The surface this nanobody covers on transcription elongation factor Spt5, from Nitrososphaerota, is built around two loops rich in proline and hydrophobic side chains. Beside them, strands and a helix contribute a rim of both positive and negative charges.

Target sequence: MSEQPIQKPRFFMVKVTAGQERNVARIIEGRITSPREGIYSILVLPGSKGYVFIEAESKERVSLITQGIRHVKARAIMPVKKEELMVHLLEKPAVEMLAVGDFVEIISGPFQGISGKVIRVDKPKNEVTIEPADAAFPLPISVPADQVRVVKQREV

Starting nanobody: QVQLVESGGGLVQAGDSLTLSCAASGRTFSILVMGWFRQHPGKEREFVASIQSSNGRTYYADSVKGRFTISRDDVKNMVYLQMNSLKPEDTAVYYCAALVLEYIGGRRRHINYWGQGTQVTVSS

Predicted complex (target, then binder):
Amino acid sequence: MSEQPIQKPRFFMVKVTAGQERNVARIIEGRITSPREGIYSILVLPGSKGYVFIEAESKERVSLITQGIRHVKARAIMPVKKEELMVHLLEKPAVEMLAVGDFVEIISGPFQGISGKVIRVDKPKNEVTIEPADAAFPLPISVPADQVRVVKQREV
Amino acid sequence: QVQLVESGGGLVQAGDSLTLSCAASGRTFSILVMGWFRQHPGKEREFVASIQSSNGRTYYADSVKGRFTISRDDVKNMVYLQMNSLKPEDTAVYYCAALVLEYIGGRRRHINYWGQGTQVTVSS
């Protein structure tokens, strides 16, 4: 069944406590008892930490369905254009942007500041193994792929 | 601020097993990775095995994979290297190593500490 055009924005982003996106989405899903409530879909996107996306008839419907949820931030509801939502949908997992031989810097976690060459990529675990560039740190280390950034592909 | 002491080295026959131990003392909660290196006579030190504290991930050199197993006792701050099916080519001084995160004057530093080494000799 196709959706009819609506003049008002149809997608909304809801700011939530980071890490609670799925919990908030499950609470909202449990509150939906009828399609007439004007909530059509709930999206938790991997590239959009701290947000839940809701397809709804209006902002007012989103406000009602999110009311009283502990992890939803105050004044948290903003309309989002379809084009902006598509950017979030097309974002690739960080591990898929990495290759063996890339030179990376660790930007978060206990290994922050260490740079080195990627020697293994574990896509199922979203992890990368790095051989540090500094000879004083000869031990390989494994970190979540989202804790590194590619500095430069080196011609070595 | 971390001290590493190896033990368990010695003279064994080819095909034997041997367990090396590394005891860590000092600011051991700062240890991020522990591992083993070895130095063959006249050669540079080479990586053998490591274990990462945060996720338990292990890594092995190809030359020892399937024969050696690294493990850790978090309560005792001990790291073990179980060496099975030993070969004369495994003869080396074995060093324990630890990558430690330290804060000096509010600045984070990554420092690698070494033990004194323990001799393993495998005769044919």

All structures and outcomes here are computed, so real molecules may behave differently. Numbering runs sequentially along each chain, with no antibody scheme. Mutations are always in the nanobody, and each variant is compared with the working design, the best so far.

What does G35F/R108S do? G35 in CDR1 only grazes Spt5's L139, while R108 in CDR3 hydrogen-bonds to the target's Q112 and the backbone of G109 and P110.

Prediction: Affinity falls. F35 rests against the target's L139, but S108 has no steady partner, and the nanobody's V33 and F37 lose contacts. Either crowding or the missing hydrogen bonds could be responsible.

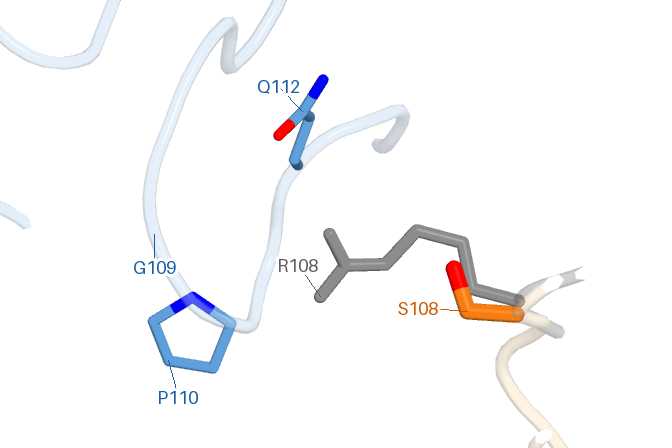
R108S near Spt5's G109, P110 and Q112, with the old side chain gray, the new one orange and target residues blue. Dashes in these pictures mark polar contacts in a single prediction; the text follows the consensus of the predictions, so the two can differ.

What about L101A, which shortens a CDR3 leucine lying against Spt5's P110?

Prediction: The mutation is harmless, though it is not kept. A101 loses the contact, and the nanobody's R108 settles against that proline, perhaps compensating.

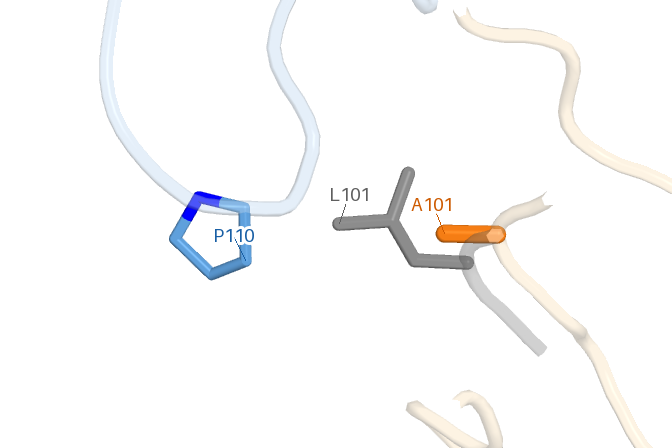
L101A beside Spt5's P110.

How does Q52L/L101E/I111L fare? Q52 in CDR2 touches Spt5's F111 and S142 and hydrogen-bonds to the latter's backbone. L101 meets the target's P110, and I111 brushes its F137.

Prediction: Binding is far weaker. No reliable complex emerges, so there are no contacts to show which mutation is at fault.

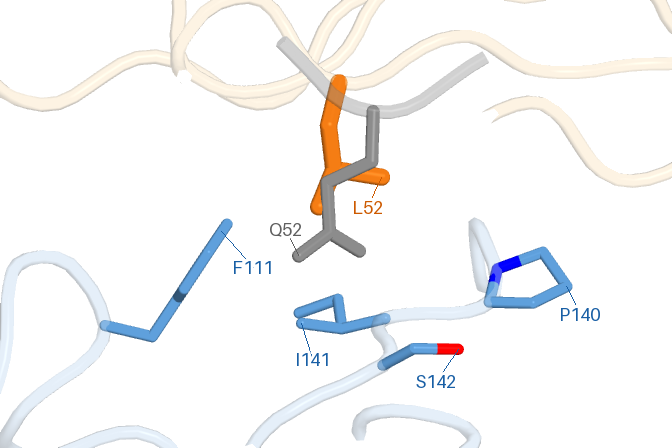
Q52L with Spt5's F111, P140, I141 and S142.

What happens with S50N/Q52M? In CDR2, S50 skims Spt5's L139 and P140, and Q52 sits against the target's F111 and S142.

Prediction: This variant binds more tightly and becomes the working design. N50 hydrogen-bonds to the backbone of Spt5's P140, while M52 gives up glutamine's hydrogen bond but adds the target's I141 to its packing. The nanobody's T58 and Y59 also engage Spt5's R120. Flexible, nonpolar methionine plausibly suits this patch, though either mutation could account for the gain.

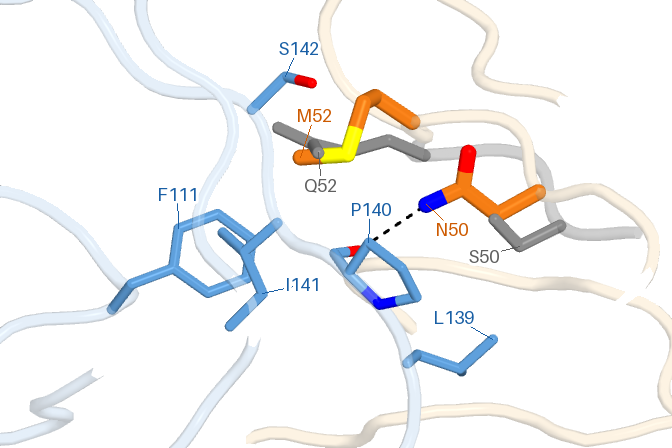
Q52M and S50N with Spt5's F111 and L139 through S142.

Where does N50T/S54D/R57T lead? N50 bonds to the target backbone, and S54 has no steady contact. R57, also in CDR2, forms salt bridges with Spt5's D122 and E127 but lies near its positive R120 and K125.

Prediction: Affinity rises, and all three mutations carry forward. T50 nestles against Spt5's L139 and P140, T57 touches its S142, and both T57 and N55 hydrogen-bond to its E127. D54 remains unengaged. A small, neutral hydrogen-bonding group may suit this mixed-charge rim better than arginine, but its effect is not isolated.

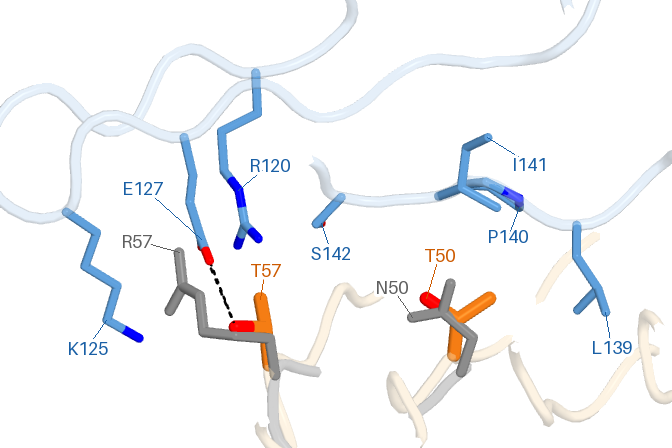
R57T and N50T with Spt5 residues including R120, K125, E127 and P140.

What is the effect of T50S/N55D/T57I? T50 contacts Spt5's L139 and P140, while N55 and T57 bond to its E127.

Prediction: This is a much poorer binder. S50 hardly reaches the target, I57 packs without a hydrogen bond, and D55 puts a negative charge beside Spt5's E127. Repulsion and lost hydrogen bonds probably both contribute.

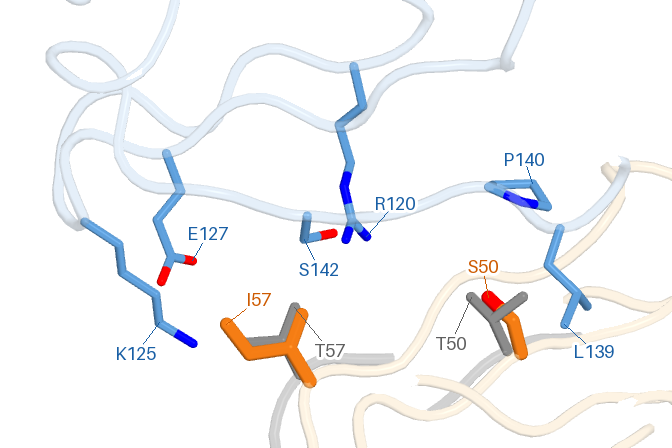
T57I and T50S with Spt5 residues including E127, L139, P140 and S142.

Does L101V change anything? In the working design, L101 only brushes Spt5's P110.

Prediction: Affinity holds about level, and leucine stays. Valine makes the same glancing contact, suggesting that this position contributes little.

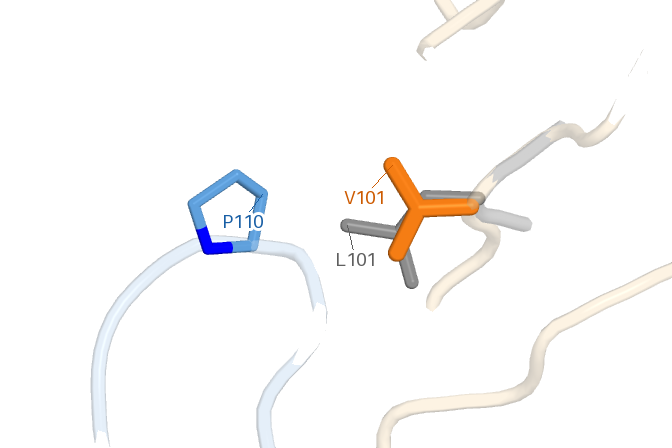
L101V next to Spt5's P110.

How about Y59W? This CDR2 tyrosine lies across Spt5's I119, R120, T129 and P140.

Prediction: The mutation is very harmful. W59 retains only the target's R120 and T129, and the nanobody's N55 and T57 lose their hydrogen bonds to Spt5's E127. The larger ring appears to fit poorly and unsettle its neighbors.

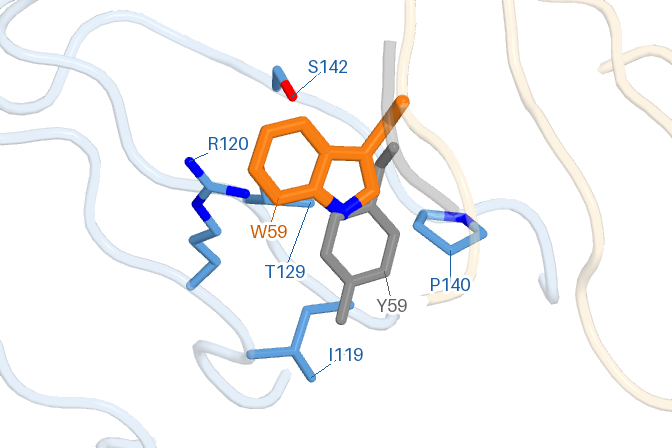
Y59W among Spt5's I119, R120, T129, P140 and S142.

What comes of V33Y/N55S/L99V? V33 in CDR1 touches Spt5's L139, N55 bonds to its E127, and L99 in CDR3 meets its F111.

Prediction: Affinity falls steeply. Y33 contacts the target's F111, L139 and I141 and gains a backbone hydrogen bond. However, S55 loses asparagine's bond, V99 shifts to Spt5's F137, and the nanobody's H110 leaves Spt5's F111. The tyrosine's gains may come at the expense of the surrounding fit.

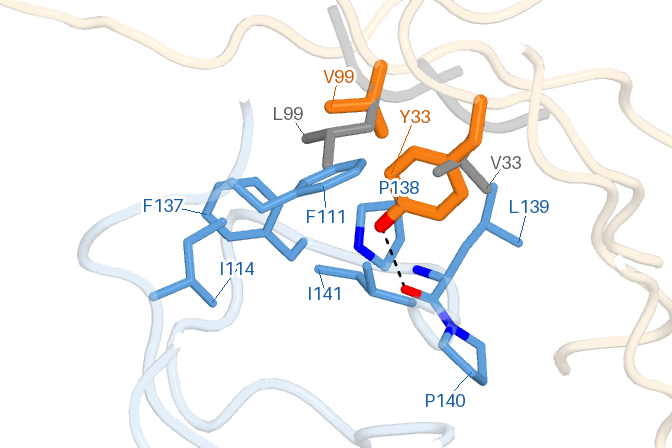
V33Y and L99V with Spt5's F111, I114 and F137 through I141.

And T50S/T57R/N112D? T50 rests on Spt5's L139 and P140, T57 bonds to its E127, and N112 in CDR3 touches its P138.

Prediction: The variant binds far more weakly. R57 forms a salt bridge with the target's E127 but presses against its positive K125. S50 loosens its contact, and D112 lies against Spt5's F137. Like-charge repulsion and poorer packing may outweigh the salt bridge.

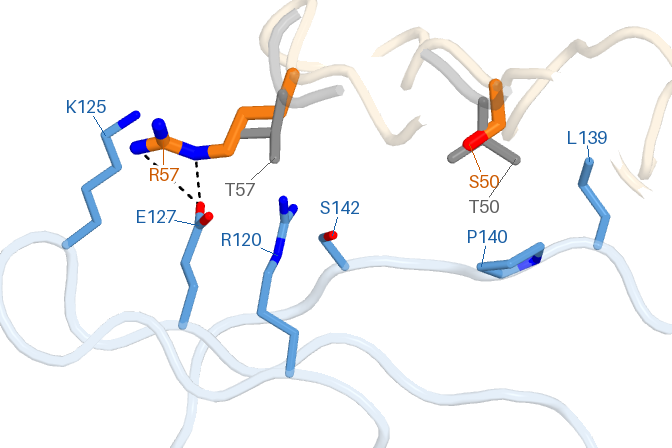
T57R and T50S with Spt5 residues including K125, E127, L139 and P140.

What does L32I/T57F/L99E bring? L32 in CDR1 covers Spt5's P110 and F111, T57 bonds to its E127, and L99 also touches its F111.

Prediction: The combination is severely harmful, leaving no dependable binding geometry. Removing a hydroxyl from the rim or putting an acid in a hydrophobic patch could be costly, but the cause is unresolved.

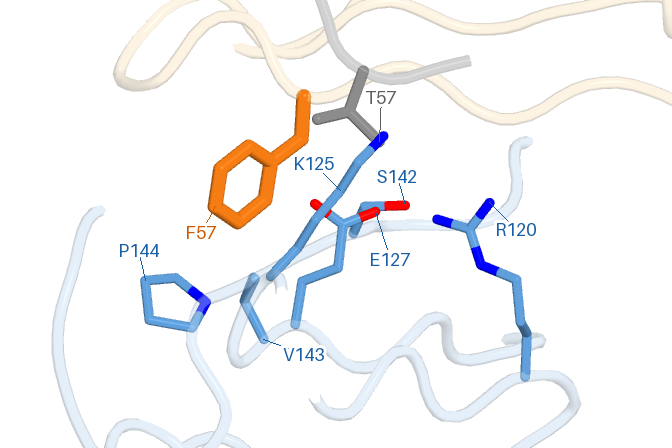
T57F with Spt5 residues including R120, K125, E127 and S142.

How does G35N/T58A compare? G35 is just within reach of Spt5's L139, and T58 in CDR2 uses its backbone to bond to the target's R120.

Prediction: Binding is much weaker, and the nanobody cannot be placed with confidence. Alanine retains the backbone groups, so added bulk at position 35 is a reasonable, unproven suspect.

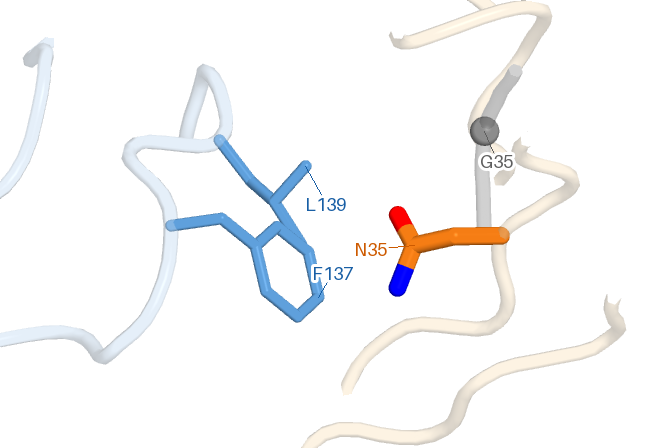
G35N near Spt5's F137 and L139.

What follows from R108Y/N112G? R108 bonds to the backbone of Spt5's P110, and N112 lies against its P138.

Prediction: This is a poorer binder. Y108 finds no lasting contact, and G112 only grazes the target's F137. The nanobody's A97 and W114 pick up that ring, apparently without making up the loss.

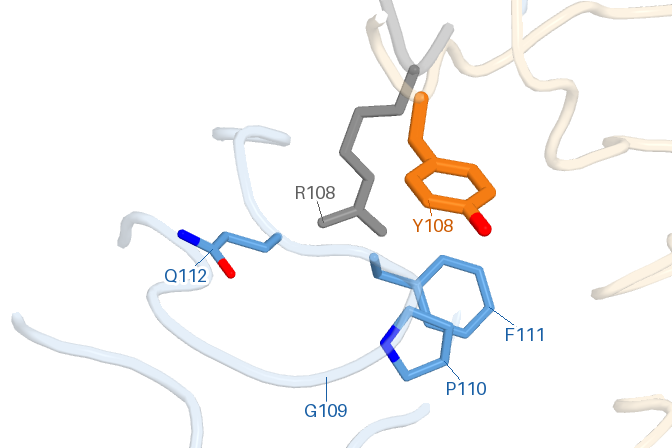
R108Y beside Spt5's G109 through Q112.

What about L99K, which puts lysine where leucine touches Spt5's F111?

Prediction: The mutation is helpful and joins the working design. K99 spans the target's F111, I114 and F137, and the nanobody's A97 and N112 also settle onto that last ring. No salt bridge appears, so the benefit may come from the reach of lysine's hydrocarbon stem.

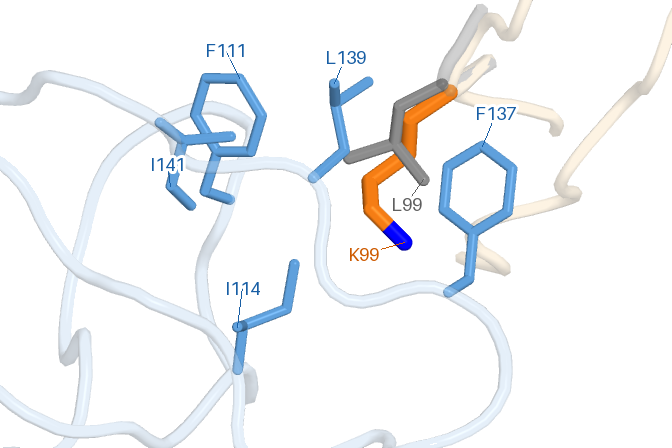
L99K among Spt5's F111, I114, F137, L139 and I141.

What does G35F do alone? The glycine still makes only faint contact with Spt5's L139.

Prediction: Affinity drops sharply, with no trustworthy bound structure. Together with the earlier variants at this position, that suggests little room for a larger residue.

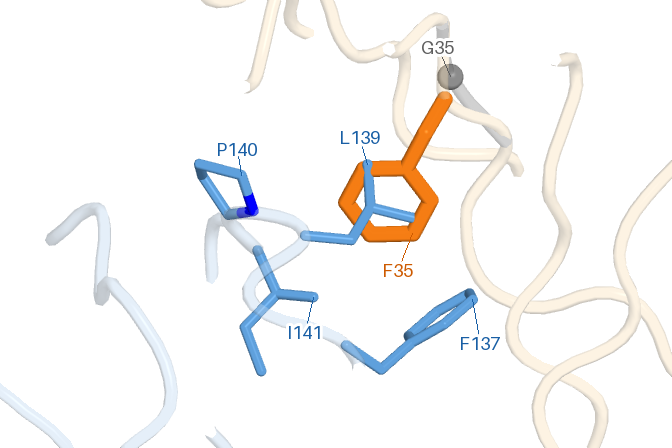
G35F laid onto the earlier design's pose, near Spt5's F137, L139, P140 and I141.

How does Y113R fare? This CDR3 tyrosine lightly brushes Spt5's F137.

Prediction: Binding is essentially unchanged, and tyrosine stays. Arginine is equally peripheral, which probably explains the tolerance.

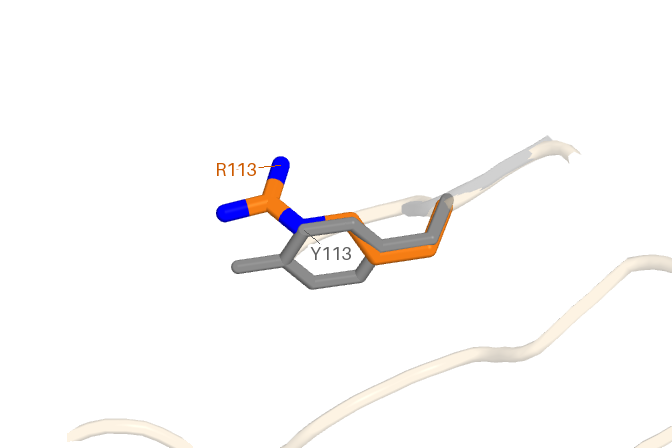
Y113R, with no target residue close enough to draw.

What happens with L32M/V33I? L32 contacts Spt5's P110 and F111, while V33 now meets its F111, L139 and I141.

Prediction: The variant binds more weakly. Both new side chains keep the same partners, but T50 and R108 lose hydrogen bonds to the target backbone at P140 and G109, respectively. The altered CDR1 shapes may nudge the other loops out of position.

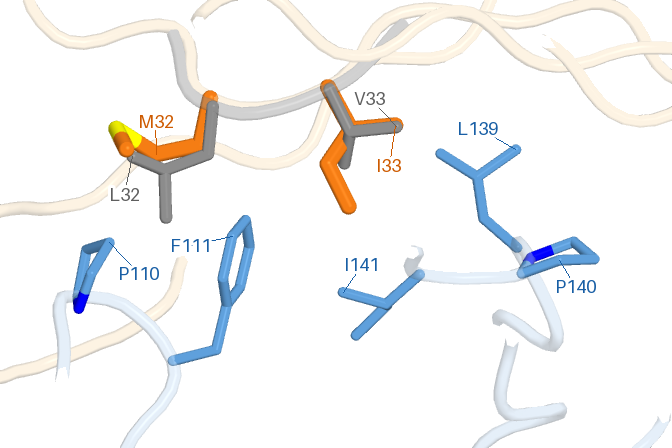
V33I and L32M with Spt5's P110, F111 and L139 through I141.

The best design carries S50T/Q52M/S54D/R57T/L99K. It is a far better predicted binder than the starting nanobody, with a confidently modelled interface.

Final sequence: QVQLVESGGGLVQAGDSLTLSCAASGRTFSILVMGWFRQHPGKEREFVATIMSDNGTTYYADSVKGRFTISRDDVKNMVYLQMNSLKPEDTAVYYCAAKVLEYIGGRRRHINYWGQGTQVTVSS

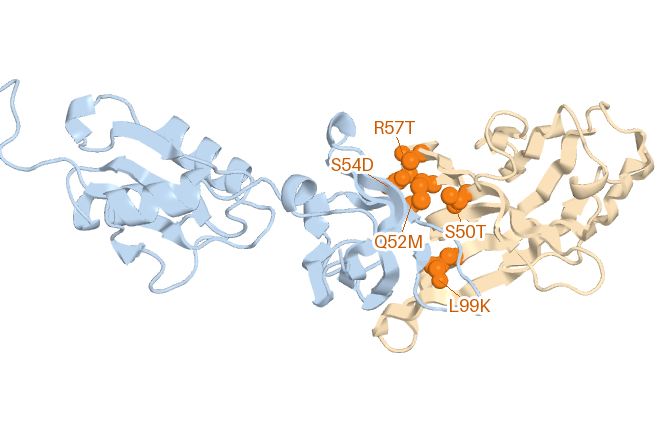
The final complex, with Spt5 pale blue, the nanobody pale orange and side chains that differ from the start as orange spheres.

The predictions favor a binder that closely covers Spt5's F111, F137, L139 and I141 with nonpolar surface. The nanobody supplies this through L32, V33, M52 and the long stem of K99, supported by H110 and the framework aromatics F37, F47 and W114. Around that center, they favor T50 and R108 bonding to the target backbone, neutral N55 and T57 bonding to Spt5's E127, and tyrosine over tryptophan at nanobody position 59.

Nanobody positions 101 and 113 tolerate the single mutations tried. The predictions argue against enlarging G35 and, less certainly because those mutations came in groups, against extra bulk at 33, an acid at 55, or arginine or a hydrophobic residue at 57.